How does a small helical protein grip a surface that mixes greasy and polar groups? The site here offers aliphatic side chains, aromatic rings, amides and charges side by side. Covering the nonpolar parts releases ordered water, but any polar group buried along with them needs a new hydrogen-bond partner.

The target is an isochorismatase-like domain-containing protein from Pelistega, possibly one domain of it, and the binder is a 63-residue minibinder. Every structure here is a prediction, and every outcome is inferred from those structures without any measurement.

Target sequence: MLLRAQDCIVVMIDHQEKLMPSMMNVQQVLANSLAILKATDLFKIPVITTEHYPDKIGKTISDLYAYRGEVIEKKTFSAAKEHGFIQKLVEISQHTKRTHLLFIGCETHVCVLQSLLGIHEQNHYQCYLVVDACGSRKSIDKEMALRRASQAGVTLLSTEMVLFEWLESGDNPFFKPIIQDIKQLT

Starting binder: SEADRRREGFAELAIESYEEAVARGDPSAKDPSSQEAYRRHLREREELRRRRRRRESGDDEDR

Predicted structure:
């Protein structure tokens, strides 16, 4: 099933100042995450953000800070075990009818994977992993996370897939600014 | 309705998540705002269950 902008919520997992610099391909992960988040601003798609131990790992990285939506601090790896996160997610879904969750962030194989699997098993949401907007320190960890998510029935997407599916056609009024961002991605 | 069933499911998820936090002693479950949200979800679940029961019995006293 194709994505529709009106069905989606974007979940930003732990794009934090002291964590992001160690991610493999960090510049690509940041650029892809930013392109998605700028599009959420255009389409008015809700964003929820987590920060893991922000007193130790820092706040959401400045590049993405403007788009972070409501921030849920957590001490668990899985956001699904954080009742504040579940409460916010349910609040958004009750008001907007949105049930499609796009996960971006880091680390792909830790907080991202555990959060998306925790939500996916509850059968109330369709979960998606935006692969090139997620990072891990090592490629093997990311590879295994992608395989495990796919085996669980989580749909894997690229940033460009997300953006074109939200646009639907070249006649969309947001086509030009989104295409400009896509052209800058490597 | 399908919309009501979905809303009831979301309330159930929030209720179960809060009750699990209480059971494991999570200090954030003691926040007054978390407790108030929990009570709100309980009320919403009951309201939606009551609406469903009326529809299934064919009793439409709400009109």
């Amino acid at each position: 099933m194709l994505l529709r902008a009106q069905d989606c919520i974007v979940v930003m997992i732990d794009h934090q100042e002291k964590l992001m610099p160690s991610m493999m391909n960090v510049q690509q992960v940041l650029a892809n995450s930013l392109a998605i988040l700028k599009a959420t601003d255009l389409f008015k798609i809700p964003v929820i953000t987590t920060e893991h131990y922000p007193d130790k790992i820092g706040k959401t990285i400045s590049d993405l800070y403007a788009y972070r939506g409501e921030v849920i601090e957590k001490k668990t790896f899985s956001a699904a075990k954080e009742h504040g996160f579940i409460q916010k997610l349910v609040e958004i879904s009750q008001h907007t009818k949105r049930t499609h969750l796009l996960f971006i962030g880091c680390e792909t194989h830790v907080c991202v994977l555990q959060s998306l699997l925790g939500i996916h098993e509850q059968n109330h949401y369709q979960c998606y992993l935006v692969v090139d907007a997620c990072g891990s320190r090592k490629s093997i960890d990311k590879e295994m996370a992608l395989r495990r998510a796919s085996q669980a029935g989580v749909t894997l997407l690229s940033t460009e897939m997300v953006l074109f599916e939200w646009l639907e056609s070249g006649d969309n009024p947001f086509f030009k600014p989104i295409i400009q961002d896509i052209k800058q991605l490597t | 309705s399908e919309a009501d069933r979905r809303r009831e499911g979301f309330a159930e998820l929030a209720i179960e998540s809060y009750e699990e936090a209480v059971a494991r002693g999570d200090p954030s479950a003691k926040d007054p705002s978390s407790q108030e949200a929990y009570r709100r979800h309980l009320r919403e679940r009951e309201e939606l269950r009551r609406r469903r029961r009326r529809r299934e019995s064919g009793d439409d006293e709400d009109r």

At the start, the binder's first helix lies along the target helix carrying H83, I86 and V90, and also reaches the target's H124 and Y125. Its second helix meets target Q87. Each step mutates the running best and is compared with it. Mutations always refer to the binder.

## Step 1: positions 12 and 13

Q: What follows from changing E to Q at position 12 and L to M at position 13?

A: The modelled interaction gets stronger, and this becomes the running best. In the first helix, L13 rested against target I86, V90, Q122 and H124. M13 gives up V90 and reaches Y125, perhaps because its unbranched chain can bend toward that ring. Position 12 has no lasting contact either way, though its contribution cannot be separated.

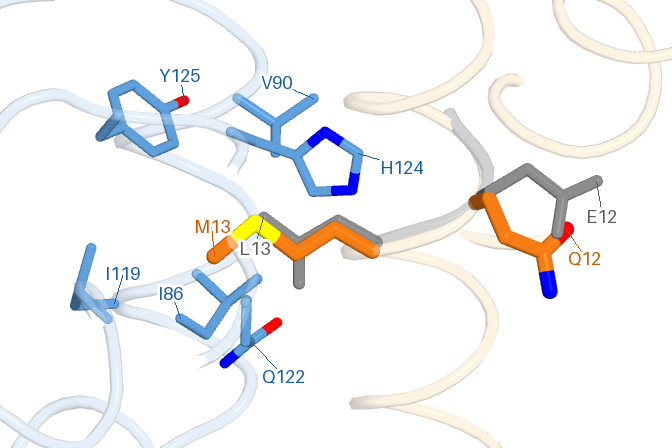
L to M at position 13 and E to Q at position 12, near target I86, Q122, H124 and Y125, with old side chains gray, new ones orange and target residues blue. Each close-up shows one of several predicted models, with close polar atoms joined by dashes; the text follows the consensus of the predictions, so the two can differ.

## Step 2: position 6

Q: How does the design respond to R to P at position 6?

A: The mutation is predicted to weaken binding greatly, and is dropped. R6 only grazed target T99, yet with P6 the binder can no longer be placed reliably. Proline lacks the backbone NH that helical hydrogen bonding needs, so distortion of the first helix is a likely cause.

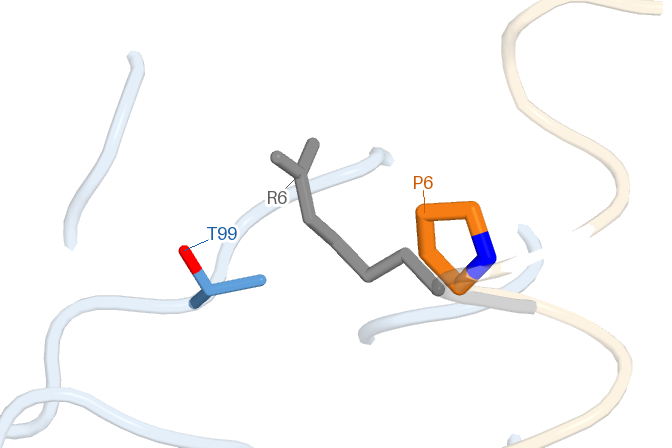
R to P at position 6, near target T99.

## Step 3: positions 10 and 33

Q: What about F to I at position 10, together with S to R at position 33?

A: The pair is predicted to strengthen binding, and both are kept. I10 retains the old ring's contacts with target V90, H124 and Y125 but leaves polar S93 and Q94. R33, in the second helix, finds no regular partner. Elsewhere, binder R6 settles against target T99, while binder S17 and S34 hydrogen-bond to target H83 and Q87 respectively. The smaller side chain may let the helices seat better, though neither mutation is tested alone.

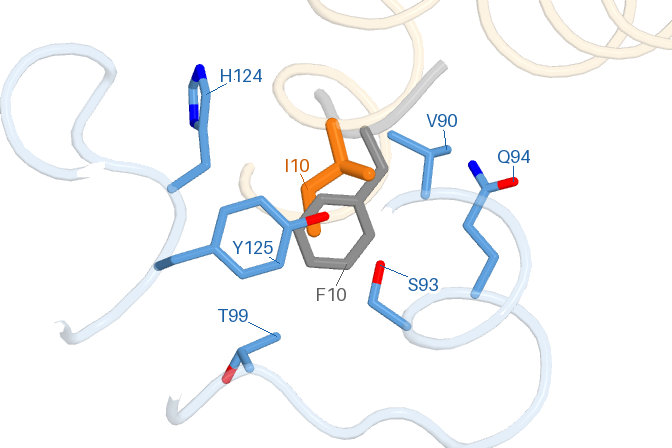
F to I at position 10, beside target V90, S93, Q94, H124 and Y125.

## Step 4: position 41

Q: Does H to N at position 41 make a difference?

A: Yes, the modelled interaction gets stronger, and N41 joins the running best. H41, in the second helix, merely brushed target V90 and Q94, whereas N41 hydrogen-bonds to Q94. Amides can both donate and accept, which probably suits this pairing. The gain comes even though binder E44 loses its own bond to Q94 and binder I10 slips away from target H124.

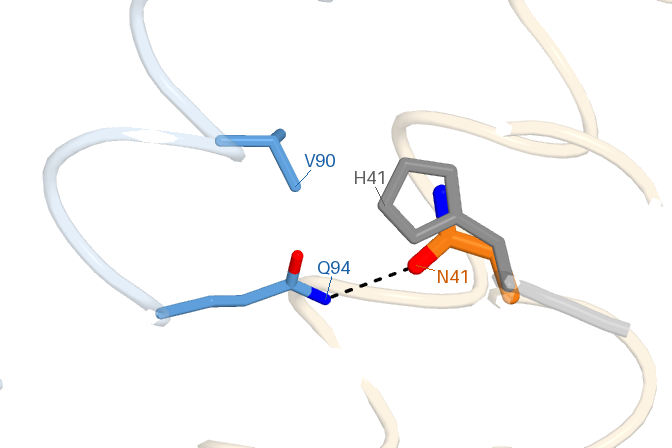
H to N at position 41, near target V90 and Q94.

## Step 5: position 39

Q: What does reversing a charge do, with R to E at position 39?

A: Predicted binding stays about the same, so R39 remains. Neither side chain at this second-helix position holds a contact with the target, which may be why the sign of the charge matters so little.

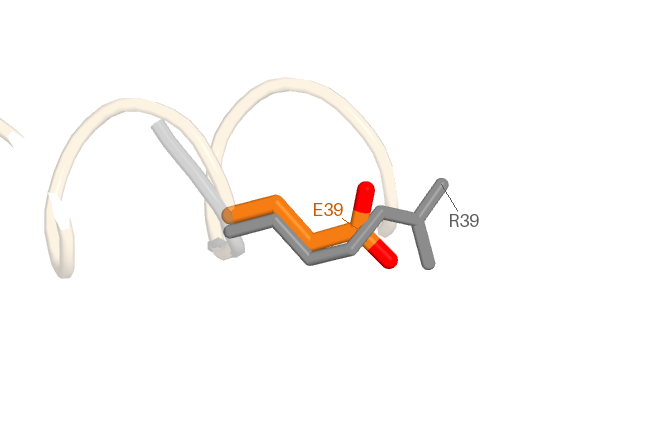
R to E at position 39, with no target residue close enough to draw.

## Step 6: position 46

Q: And what comes of E to D at position 46?

A: The modelled interaction hardly changes, and the running best stands. The mutation keeps the charge and shortens a second-helix side chain that has no regular target partner in either form.

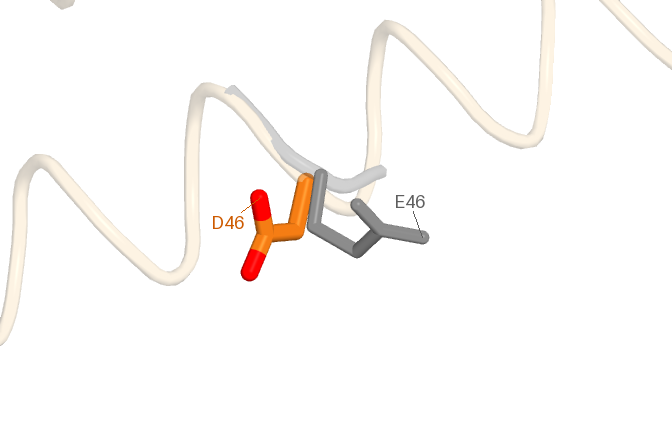
E to D at position 46, with no target residue near enough to show.

## Step 7: positions 16 and 46

Q: Suppose E to D at position 46 is combined with E to D at position 16?

A: Predicted binding is again about level, and neither is kept. Position 16 belongs to the first helix but, like 46, does not engage the target. Binder R24 gains a hydrogen bond to the backbone of target K81, so a new bond alone does not guarantee a better prediction.

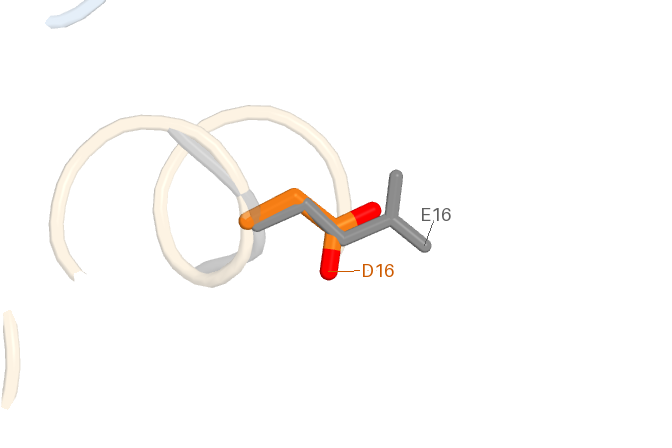
E to D at position 16, with no target residue within drawing range.

## Step 8: positions 11, 13 and 33

Q: What happens with A to P at position 11, M to Q at position 13 and R to K at position 33?

A: The modelled interaction gets much weaker, and all three are discarded. P11 has only glancing contact with the target but sits within the first helix, which it may kink. The more polar Q13 keeps target I86 and Q122 while trading Y125 for H124, and K33 loses a faint touch on target Q87. Binder S17 also loses its bond to target H83. Proline is a natural suspect, but the blame cannot be assigned.

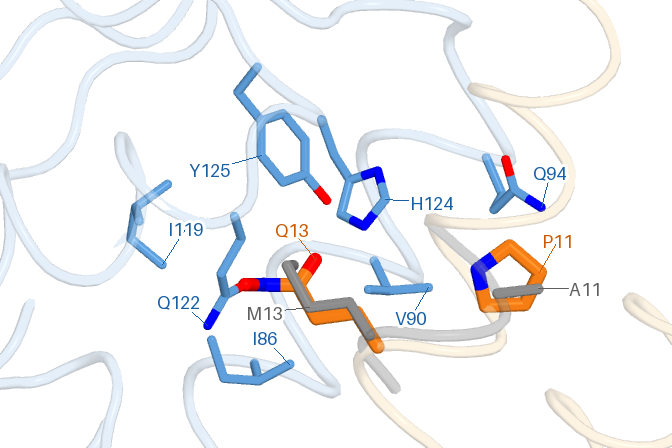
M to Q at position 13 and A to P at position 11, with target I86, V90, Q94, Q122, H124 and Y125.

## Step 9: position 60

Q: What is the effect of D to N at position 60?

A: There is little predicted effect on binding, and D60 stays. The mutation removes a charge from the binder's tail, where neither residue keeps hold of the target.

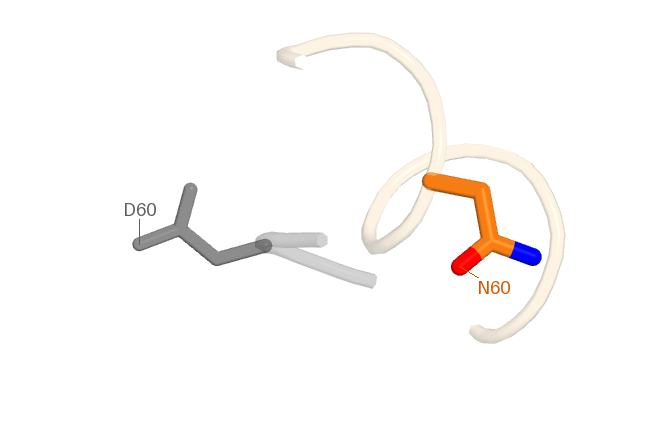
D to N at position 60, with the old binder overlaid on the new pose and no target residue close enough to draw.

## Step 10: positions 13, 17 and 41

Q: How do M to W at position 13, S to Q at position 17 and N to T at position 41 fare?

A: Together they are predicted to weaken binding, and none is carried forward. W13 keeps methionine's partners and adds target I119 and H124. However, Q17 lacks serine's hydrogen bond to target H83, and T41 lacks asparagine's to Q94. The lost bonds may outweigh the broader contact, or tryptophan may simply be too bulky.

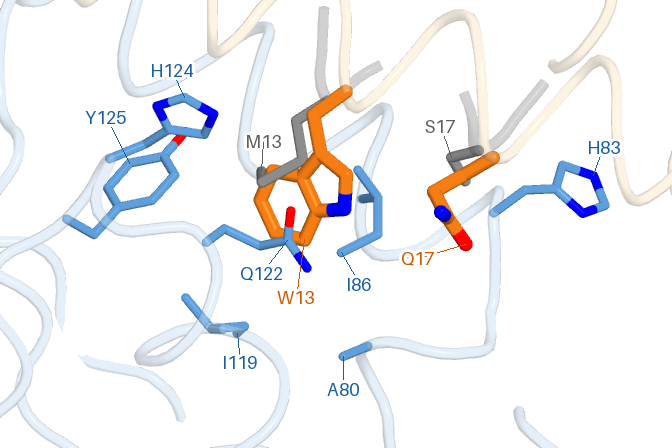
M to W at position 13 and S to Q at position 17, among target H83, I86, I119, Q122, H124 and Y125.

## Step 11: positions 9, 17 and 18

Q: Where do G to Q at position 9, S to T at position 17 and Y to L at position 18 lead?

A: To a far weaker modelled interaction, so the running best is unchanged. Q9 leans on target H124, which glycine scarcely reached, and L18 touches target H83 as tyrosine did. T17 still has a hydroxyl but now rests against H83 without bonding to it. Binder M13 loses target Y125, and binder S34 its bond to Q87. These shifts suggest a reseated helix, though they do not clearly explain so large a drop.

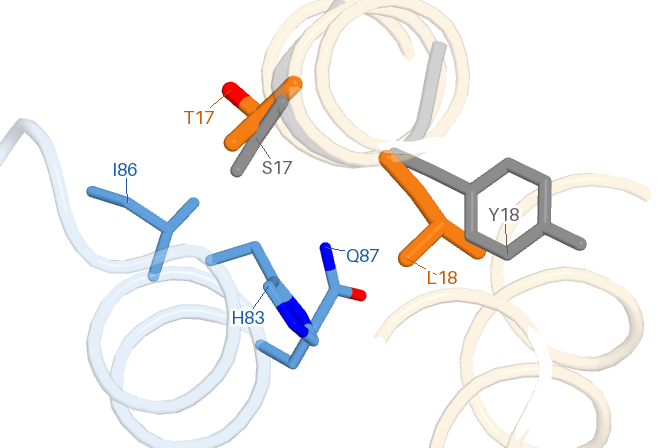
S to T at position 17 and Y to L at position 18, near target H83, I86 and Q87.

## Step 12: positions 10 and 14

Q: What results from I to V at position 10 with A to Y at position 14?

A: Predicted binding holds roughly steady, and the pair is not adopted. A14 touched only target V90, while Y14 also covers H83 and Q87 and hydrogen-bonds to H83. The shorter V10 keeps V90 but exchanges target Y125 for Q94. A gain and a loss may cancel, or both mutations may be neutral.

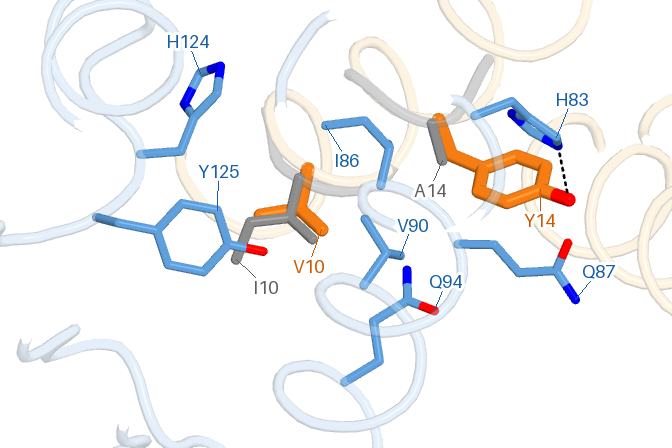
I to V at position 10 and A to Y at position 14, with target H83, Q87, V90, Q94 and Y125.

## Step 13: positions 10 and 33

Q: What if I to M at position 10 comes with R to M at position 33?

A: The modelled interaction gets weaker, and both are set aside. M10 adds target S93 and H124 to isoleucine's partners, while M33 loses arginine's slight contact with Q87. Meanwhile binder S17, S34 and N41 lose their hydrogen bonds to target H83, Q87 and Q94, although binder R7 and S28 gain others. A longer side chain at 10 may shift the binder, but position 33 could also be responsible.

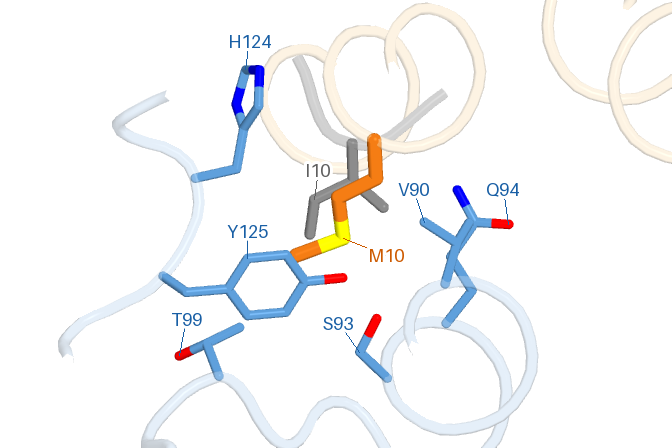
I to M at position 10, beside target V90, S93, H124 and Y125.

## Step 14: positions 14, 21 and 33

Q: How does the binder take A to P at position 14, A to L at position 21 and R to S at position 33?

A: The set is predicted to weaken binding sharply, and is dropped. A14 and A21 lay against target V90 and H83 respectively, but the variant has no trustworthy pose from which to read new contacts. Proline in the middle of the first helix is a plausible cause, and crowding by L21 is another.

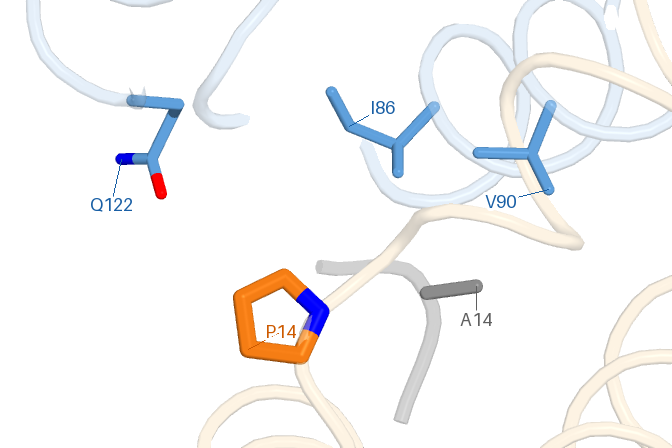
A to P at position 14, with the variant overlaid on the earlier pose near target I86, V90 and Q122.

## Step 15: positions 14, 20 and 28

Q: What do A to F at position 14, E to A at position 20 and S to I at position 28 bring?

A: A stronger modelled interaction, making this the running best. F14 extends alanine's contact with target V90 across H83 and Q87. In the loop between the helices, I28 sits against H83, which serine only skimmed. Position 20 stays out of contact. Extra nonpolar cover around H83 is a reasonable explanation, but since Y14 reached the same residues without a net gain, the ring cannot claim sole credit.

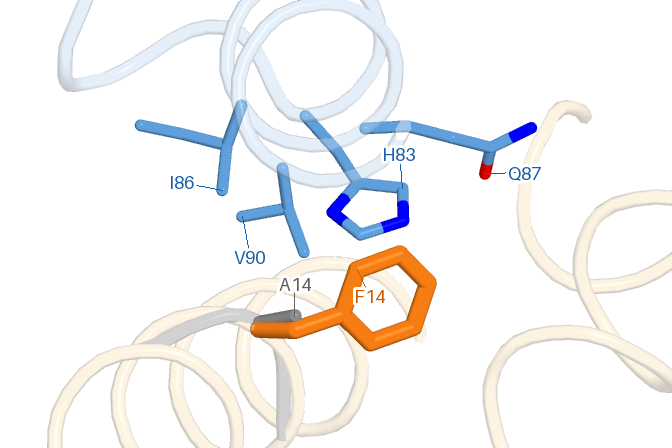
A to F at position 14, near target H83, I86, Q87 and V90.

## Step 16: positions 6, 10 and 14

Q: What is the outcome of R to S at position 6, I to R at position 10 and F to Q at position 14?

A: Predicted binding weakens, so none is retained. In the running best, binder R6 lies against target T99 and hydrogen-bonds to the backbone of H124, whereas S6 only grazes H124. R10 takes up those contacts but abandons target V90, and Q14 loses Q87. Binder G9 also loses its backbone bond to H124. Polar side chains at 10 and 14 probably suit the surface around V90 less well.

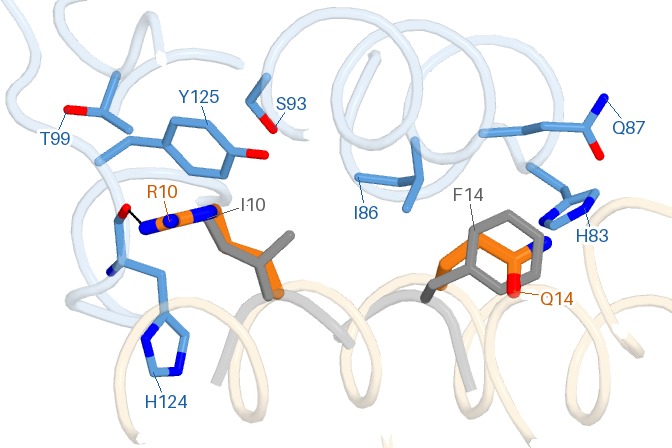
I to R at position 10 and F to Q at position 14, with target H83, Q87, T99, H124 and Y125.

## Step 17: positions 4, 10 and 14

Q: What happens after D to E at position 4, I to H at position 10 and F to A at position 14?

A: The modelled interaction gets weaker, and the running best stands. Position 4 has no regular partner either way. H10 bonds to the backbone of target H124 but leaves V90, and A14 gives up H83 and Q87. Binder R40 gains a salt bridge to target E91, while binder G9 loses its bond to H124. The new polar contacts apparently do not repay the lost nonpolar cover.

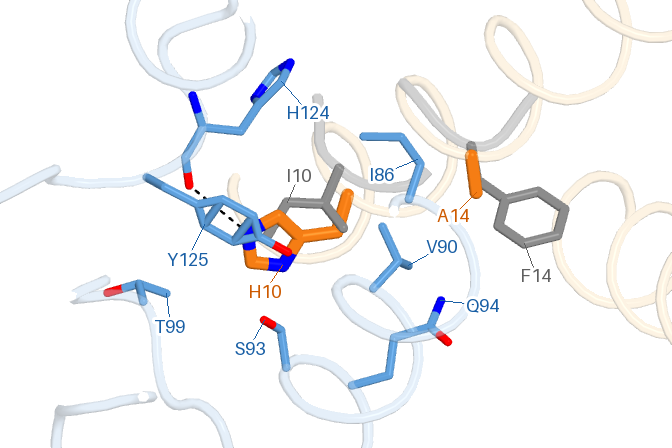
I to H at position 10 and F to A at position 14, near target I86, V90, H124 and Y125.

## What the target asks of a binder

The best design overall comes from step 15 and carries the mutations of steps 1, 3, 4 and 15. Its interface is modelled with confidence, and it is predicted to bind far more strongly than the start.

Final binder: SEADRRREGIAQMFIESYEAAVARGDPIAKDPRSQEAYRRNLREREELRRRRRRRESGDDEDR

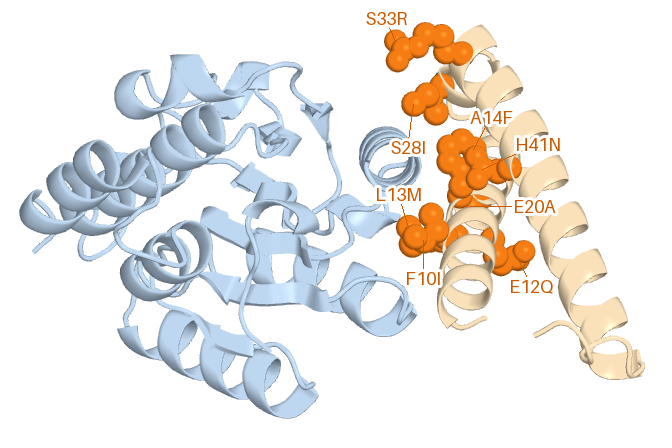
The whole final complex, with the target pale blue, the binder pale orange and side chains that differ from the start as orange spheres.

The predictions favor an unbroken first helix with a nonpolar face: compact, branched I10 against target V90, H124 and Y125, flexible M13 against I86, Q122 and Y125, and aromatic F14 across H83, Q87 and V90. Binder Y18, A21 and I28 complete the cover of target H83.

Around that face, they favor short polar side chains, with binder S17, S34 and N41 bonding to target H83, Q87 and Q94 respectively. Binder R6 and the backbone of G9 hold target H124. Of the retained mutations, only N41 was tested alone, so the others are supported as combinations.

The predictions argue against proline in the first helix, polar replacements at 10 and 14, and larger side chains that cost position 17 its hydrogen bond, though most of that evidence also comes from combined mutations. The changes tried away from the interface at 16, 39, 46 and 60 offer little, and added contacts seem to help only when the existing fit survives.